# Nanobody design against a Sulfuriflexus response regulator

Target, a response regulator from Sulfuriflexus: MADNGMKMEKILVVDDDDSFRSFLEELLSHKGYKVISAPNGTRGIELAGLELPDLIVLDVMMPDMSGGMTAHHLSENIATKDIPIIFLTSIISEEQEMMVDNKDGSYQFLAKPIRAERLLEEVKKALQGPSE

Starting nanobody (numbered sequentially along the chain, as is the target): QVQLVESGGGLVQPGGSLRLSCAASGFTSDIFSIGWYRQAPGKQRELVARFLLWLTKDYADSVKGRFTISGDNAKNTVYLQMNSLKPEDTAVYYCNAILLPKSRGGEPENYWGQGTQVTVSS

This is the structural model for those sequences.
Amino acid sequence: MADNGMKMEKILVVDDDDSFRSFLEELLSHKGYKVISAPNGTRGIELAGLELPDLIVLDVMMPDMSGGMTAHHLSENIATKDIPIIFLTSIISEEQEMMVDNKDGSYQFLAKPIRAERLLEEVKKALQGPSE
Amino acid sequence: QVQLVESGGGLVQPGGSLRLSCAASGFTSDIFSIGWYRQAPGKQRELVARFLLWLTKDYADSVKGRFTISGDNAKNTVYLQMNSLKPEDTAVYYCNAILLPKSRGGEPENYWGQGTQVTVSS
Repeated sequence: MADNGMKMEKILVVDDDDSFRSFLEELLSHKGYKVISAPNGTRGIELAGLELPDLIVLDVMMPDMSGGMTAHHLSENIATKDIPIIFLTSIISEEQEMMVDNKDGSYQFLAKPIRAERLLEEVKKALQGPSE
Repeated sequence: QVQLVESGGGLVQPGGSLRLSCAASGFTSDIFSIGWYRQAPGKQRELVARFLLWLTKDYADSVKGRFTISGDNAKNTVYLQMNSLKPEDTAVYYCNAILLPKSRGGEPENYWGQGTQVTVSS
């Protein structure tokens, strides 16, 4: 197998809904990303530290440990605190996604139900990092 | 039950400063957002500043650089430091909290305080 030295960008998906998590894995893998997944926040934190993904896609509404709490734990660890996070939530509408202003680009919010093209746009932006 | 109690409003001259406080209690689930909205006479209520998930801050363009939201998750208290106040900042300022639903399919719980008047006038 030829290795041209290109790093495949790695995305961690954290969502307790097995079907939706599988959908996200398939969608992102089809676009050429290396995808790892976790069914809950505790496992997500563990995998983030072990795998050091380039991006985390994280559901806000999870039993036991919410996406917000998961992200707080990630922010407390020097190894994972700078990994960008895209939150998925039904609490905001697509219009409200445009209102969220995060100067450093560390956190973005996408409305559920998720449109595939919208997610792929935000993933691409998050992996490119800040332009300035 | 859930209570949001604002304080710190008042009358101030243009260019002056005020600090608003919102003491929150009685929450039954994690906070999605907590912060400040305002409503001037004859206008719709608009976002001023809020925390999202206690992780990031969201400001209206009209207040960026002049207003600062701060807070303490452990105390469920948020503050709004308002500097360089202008007459157009005159409004009733409301504390707002949106709590995560208790279950995946539930509705978020949206709570408002009674409001505190801020008047900027010479």

All structures and binding effects here were computed and would need confirming by experiment.

1. There was reason to expect that S103R made binding neither stronger nor weaker. This CDR3 position only grazed the target's M61, whether as serine or arginine, so the added length and charge found no partner. S103 stayed.

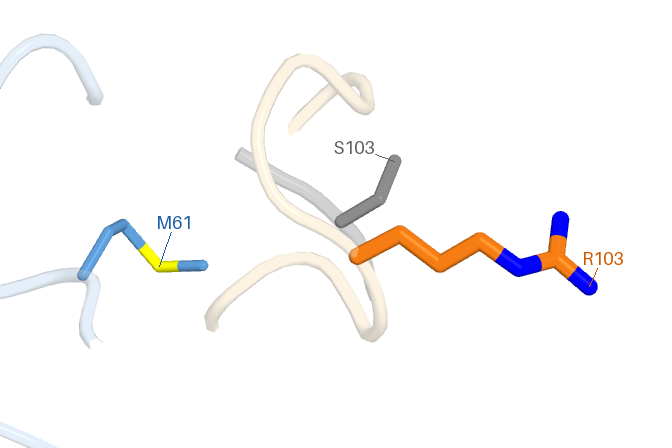
S103R near the target's M61, with the old side chain in gray, the new one in orange and target residues in blue. Each close-up shows one of several predicted models, with close polar atoms joined by dashes; the text follows the consensus of the predictions, so the two can differ.

2. With L100M, P101A and P108I together, predicted binding went down sharply. In the original CDR3, L100 lay against the target's V60 and M61, P101 against M61, and P108 against I91. The variant could not be placed reliably on the target and was dropped. Replacing two prolines may have loosened the loop, but no single mutation could be blamed.

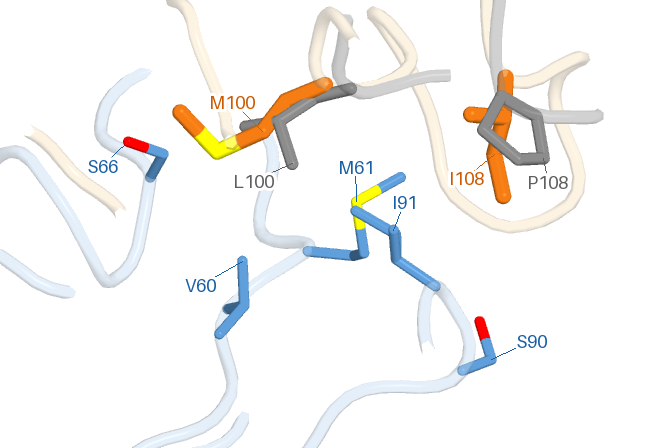
L100M and P108I with the target's V60, M61, S66, S90 and I91.

3. Variant P101R was predicted to preserve affinity. The proline had rested on the target's M61, which the arginine only brushed, and the binder's R104 lost its salt bridge to the target's D16. The contacts did not explain why these losses cost so little. P101 was retained.

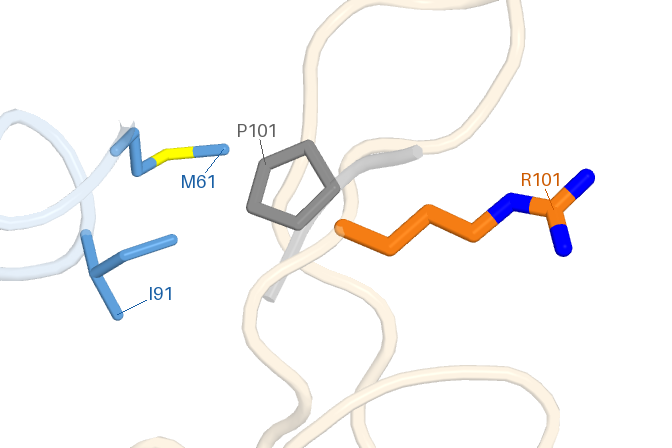
P101R with the target's M61 and I91.

4. Checked in silico, T56A looked like an upgrade. In CDR2, threonine had touched the target's Y107, while alanine reached both Y107 and V100, and the binder's L52 gave up its own contact with V100. A small side chain without a hydroxyl probably sat more comfortably on this hydrophobic strand surface. The variant became the running best.

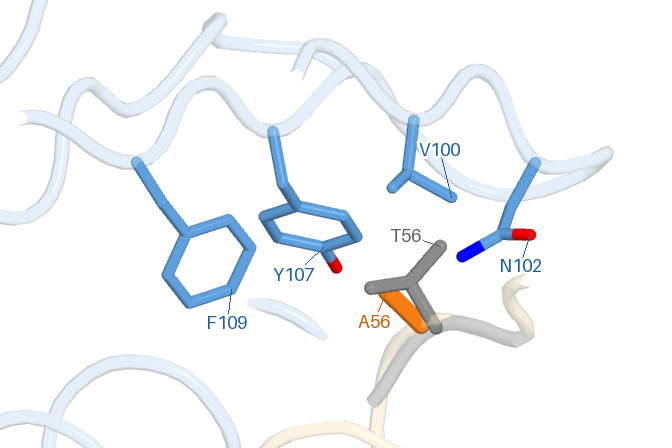
T56A with the target's V100, N102, Y107 and F109.

5. There was reason to expect that L52F weakened binding. The phenylalanine kept this CDR2 position's contacts with the target's M98 and F109 and added V100. Touching more residues did not help, perhaps because a rigid ring fitted the space less well than an aliphatic chain. L52 stayed.

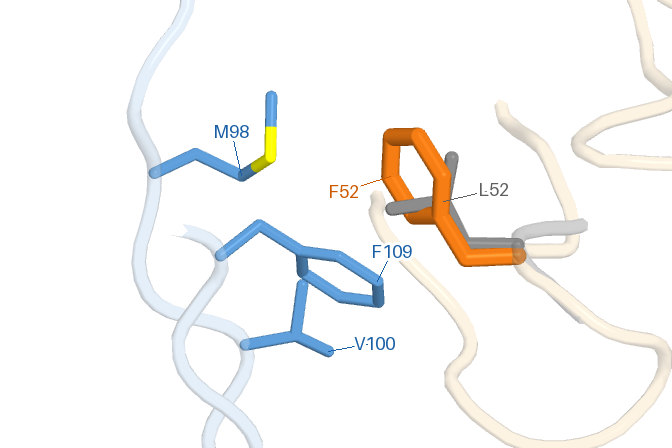
L52F with the target's M98, V100 and F109.

6. With D30W, modelled binding went down. The CDR1 aspartate, initially hydrogen-bonded to the target's S66, only grazed it in the running best, and tryptophan leaned on the target's M69 instead. A large ring may have been a poor match for a spot beside a polar serine. The mutation was discarded.

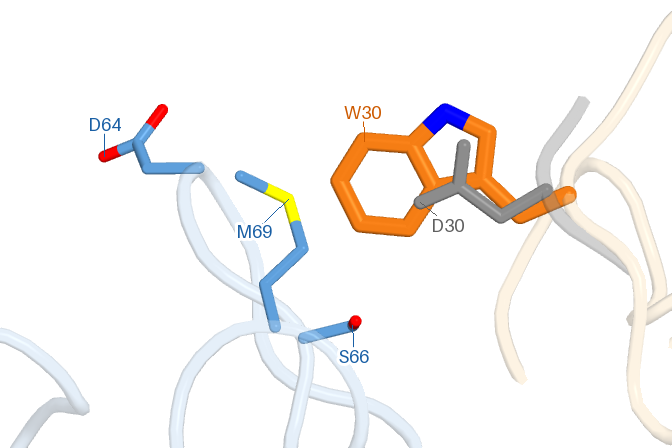
D30W with the target's D64, S66 and M69.

7. The variant with L52I, K57R and R104K was predicted to enhance affinity. I52 packed against the target's M98 and F109 just as leucine had. In CDR2, K57 had only skimmed the target's V100 and N102, whereas R57 made backbone hydrogen bonds with the target's N102 and D104 and a salt bridge to D104.

In CDR3, the binder's K104 kept the arginine's salt bridges to the target's D16 and D59 and its hydrogen bond to the M61 backbone, without the close approach to the target's positively charged K112. Both the new ion pair and the reduced repulsion could have helped, though neither was tested alone. All three mutations entered the running best.

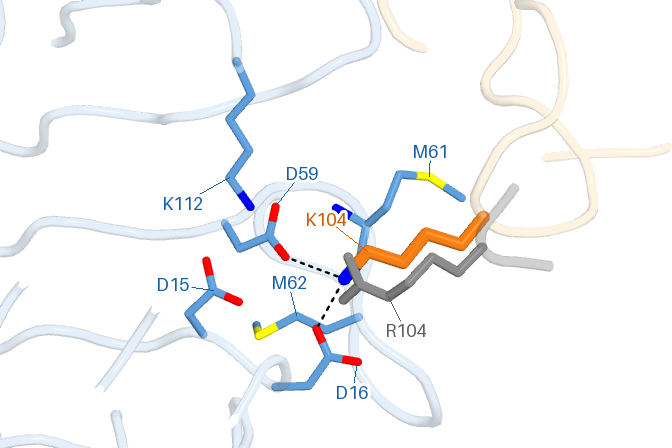
R104K with the target's D15, D16, D59, M61, M62 and K112.

8. Checked in silico, F32Y, L55F and K104Y together looked like a major downgrade. In CDR1, Y32 still touched the target's I91 and I92 but lost F109. In CDR2, F55 met the same target residues as leucine: A71, F87 and Y107. Y104 hydrogen-bonded to the target's D16 and the M61 backbone and lay against M61, but a neutral ring could not keep either salt bridge.

The binder's L53, A56 and R57 also lost, respectively, packing on the target's F109, packing on V100 and a backbone hydrogen bond with D104. Both lost charge and poorer packing may have contributed, and the variant was set aside.

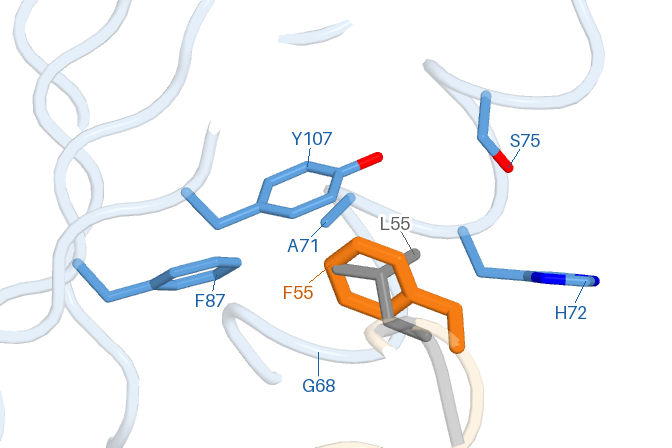
L55F with the target's G68, A71, H72, S75, F87 and Y107.

9. There was reason to expect that I52L, R57P, S103G and K104S together made binding much weaker. L52 held the target's F109 but not M98, and P57, G103 and S104 made no lasting contact. The binder's A56 also came off the target's V100, and its L100 off M61. Losing the salt bridges from both CDR2 and CDR3 was a likely cause, although the four mutations were not separated. None was kept.

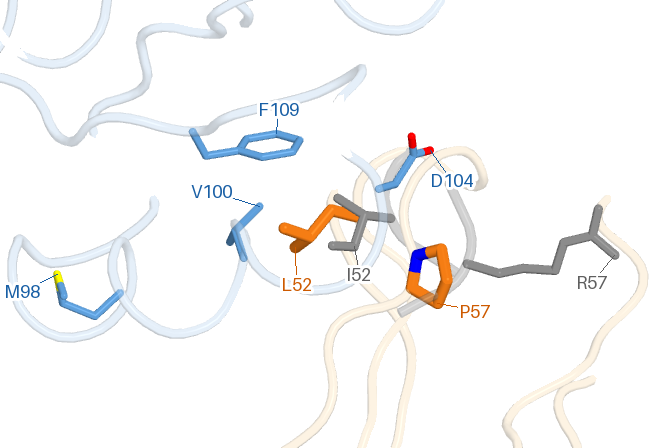
I52L and R57P with the target's M98, V100, D104 and F109.

10. With L53F, L55M and P108F, predicted binding fell steeply, and no dependable complex emerged. L53 had nestled among the target's V60, G68, F87 and F109, L55 against A71, F87 and Y107, and P108 against I91. The site around the two CDR2 leucines may have been too snug for other shapes, but P108F could also have been responsible. The running best was unchanged.

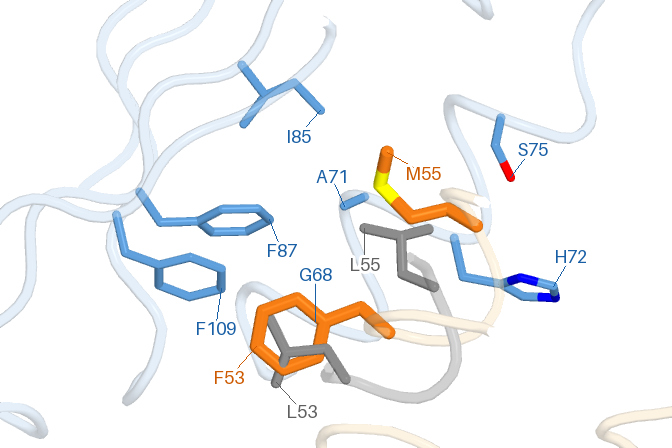
L53F and L55M with the target's G68, A71, H72, S75, I85, F87 and F109.

11. Variant I98V was predicted to leave affinity about the same. Neither side chain at this CDR3 position held a contact with the target, so removing one carbon presumably mattered little. I98 remained in the running best.

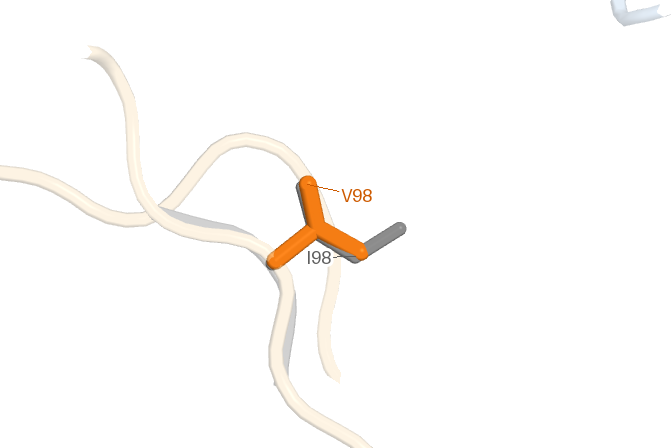
I98V, with no target residue near enough to draw.

12. Checked in silico, E109D looked like a wash. The mutation shortened a CDR3 side chain while keeping its negative charge, and neither form engaged the target steadily. E109 stayed.

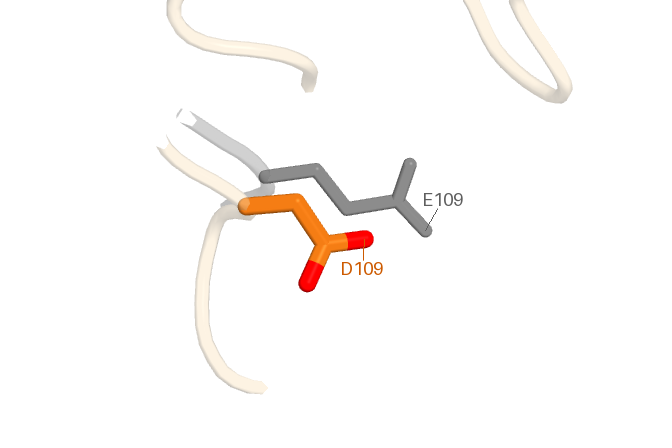
E109D, with no target residue within drawing range.

13. There was reason to expect that D30E, S33T, I98V and S103R together strengthened binding. D30 no longer had a stable contact, and the longer glutamate restored the hydrogen bond to the target's S66. Binder positions 33 and 98 stayed off the target, and R103 only grazed its M61. Elsewhere, the binder's F32 and R50 gained packing on the target's M98, while L53 lost V60.

Since I98V and S103R had each been neutral alone, the reach of E30 or an indirect effect of T33 seemed the likelier explanation, though neither was isolated. This variant became the running best.

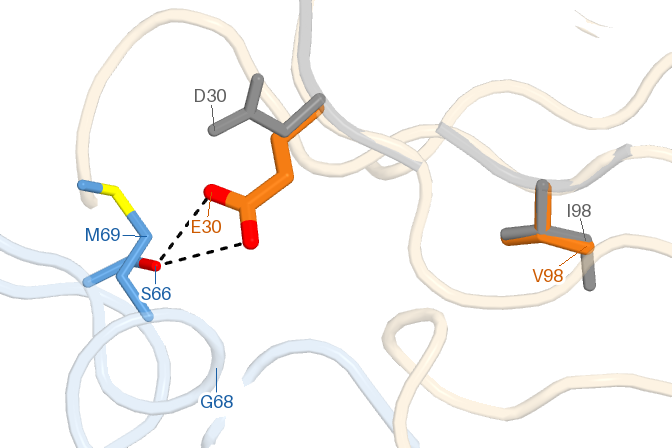
D30E and I98V with the target's S66, G68 and M69.

14. With P101I, computed binding went down. Proline had packed against the target's M61 and I91, while isoleucine kept only a glancing contact with I91. The binder's L100 lost M61 too, and K104 lost both salt bridges. Because arginine had been tolerated here in an earlier design, proline did not seem essential, and the branched isoleucine may instead have shifted the loop. P101 was retained.

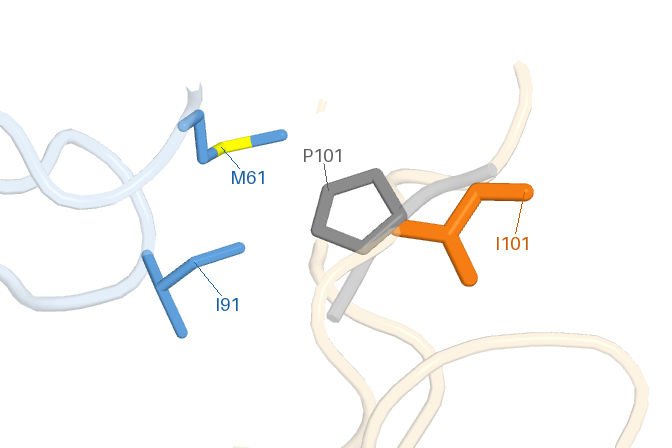
P101I with the target's M61 and I91.

15. The variant with E30V, F32W and K104V was predicted to lower affinity greatly. V30 could not keep the hydrogen bond to the target's S66. W32 held the target's I92 and F109 but lost I91 and M98, and the binder's L53 slipped off F109. V104 merely brushed the target's S90, giving up the lysine's contacts with D16, D59 and M61. Each mutation removed interactions, so their shares of the loss were unclear, and all were dropped.

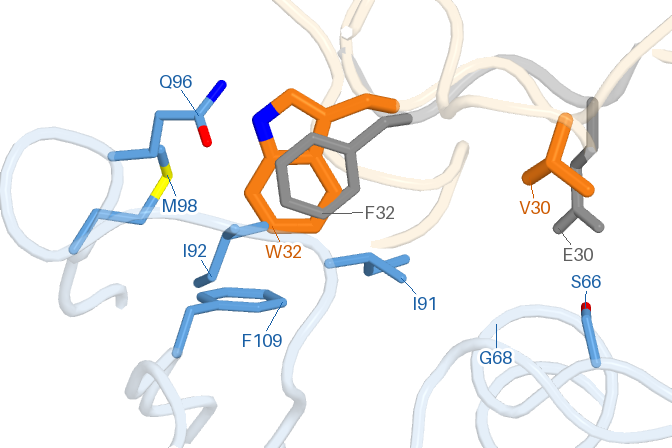
F32W and E30V with the target's S66, G68, I91, I92, Q96, M98 and F109.

16. Checked in silico, P108F looked like a severe downgrade. Phenylalanine pressed on the target's I91, which proline had only skimmed, but the binder's F32 lost the target's M98 and F109, and R50 lost M98. The ring may have wedged the binder away from these residues, or the proline may have been needed to shape CDR3. P108 stayed.

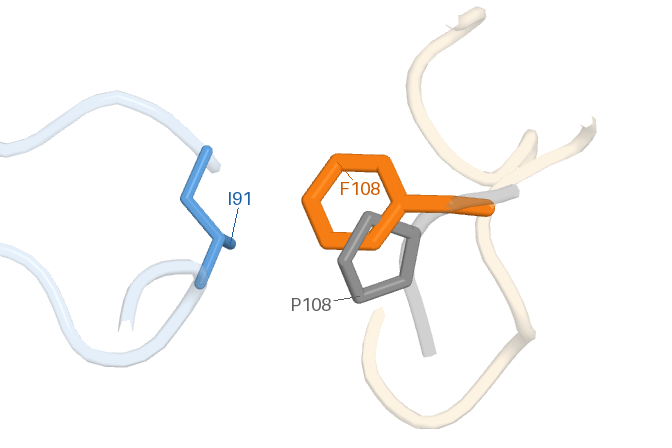
P108F with the target's I91.

17. There was reason to expect that L53G, K104N and P108Y together made binding far weaker, and the variant had no reliable placement. Glycine removed the side chain that had lain against the target's G68, F87 and F109. Asparagine removed the charge paired with the target's D16 and D59, and tyrosine again put a ring in place of the proline beside its I91. Any of these could have been damaging, and none was kept.

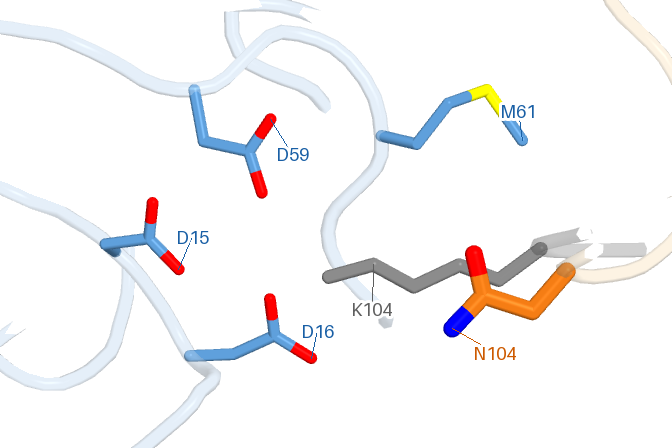
K104N, laid onto the earlier design's pose, with the target's D15, D16, D59 and M61.

18. With E30M, L53Y, L55M and L100Y, predicted binding dropped heavily, and no trustworthy complex was found. The variant gave up the glutamate that bonded to the target's S66. It also replaced the leucines covering the target's G68, F87 and F109 (L53), A71, H72, F87 and Y107 (L55), and V60, M61 and I91 (L100). Two bulky, polar-tipped tyrosines may have crowded these largely hydrophobic surfaces, but the cause was not isolated. The variant was discarded.

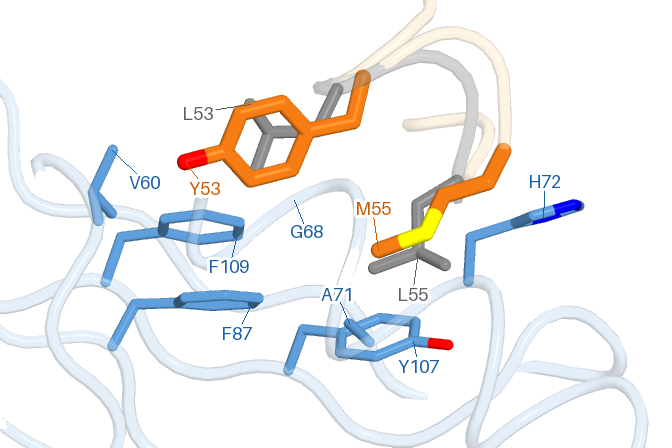
L55M and L53Y with the target's V60, G68, A71, H72, F87, Y107 and F109.

The best design overall was variant 13, carrying D30E, S33T, L52I, T56A, K57R, I98V, S103R and R104K. It was predicted to bind far better than the starting nanobody, with a confidently modelled interface.

Final sequence: QVQLVESGGGLVQPGGSLRLSCAASGFTSEIFTIGWYRQAPGKQRELVARFILWLARDYADSVKGRFTISGDNAKNTVYLQMNSLKPEDTAVYYCNAVLLPKRKGGEPENYWGQGTQVTVSS

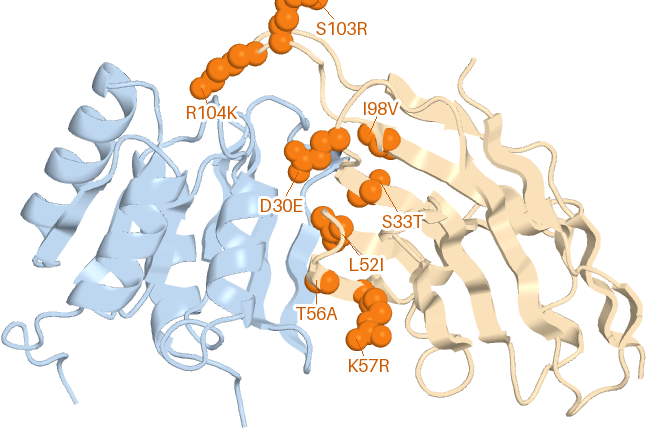
The final complex, with the target in pale blue, the binder in pale orange and side chains that differ from the start as orange spheres.

For this target, the predictions favored a close-fitting hydrophobic core. The binder's L53 and L55 covered the target's surface around F87, with backbone hydrogen bonds from binder residues 53 and 54 to the target's H72. The binder's F32 and an aliphatic residue at 52 met the target's M98 and F109, and a small alanine at 56 suited its V100 and Y107. In CDR3, L100 and P101 covered the target's M61 and I91.

Around that core, the favored designs had positive side chains facing the target's aspartates: R57 toward D104, and K104 toward D16 and D59. A glutamate at binder position 30 reached the target's S66. The conservative swaps at binder positions 98 and 109, and arginine at 103, made little difference alone.

The predictions argued against new aromatic rings at binder positions 30, 52 and 108, and against isoleucine at 101, even where a new contact formed. Every variant that replaced F32, L53, L55 or L100, or removed the positive charge at 57 or 104, also fared far worse, although those mutations were only tried in combination.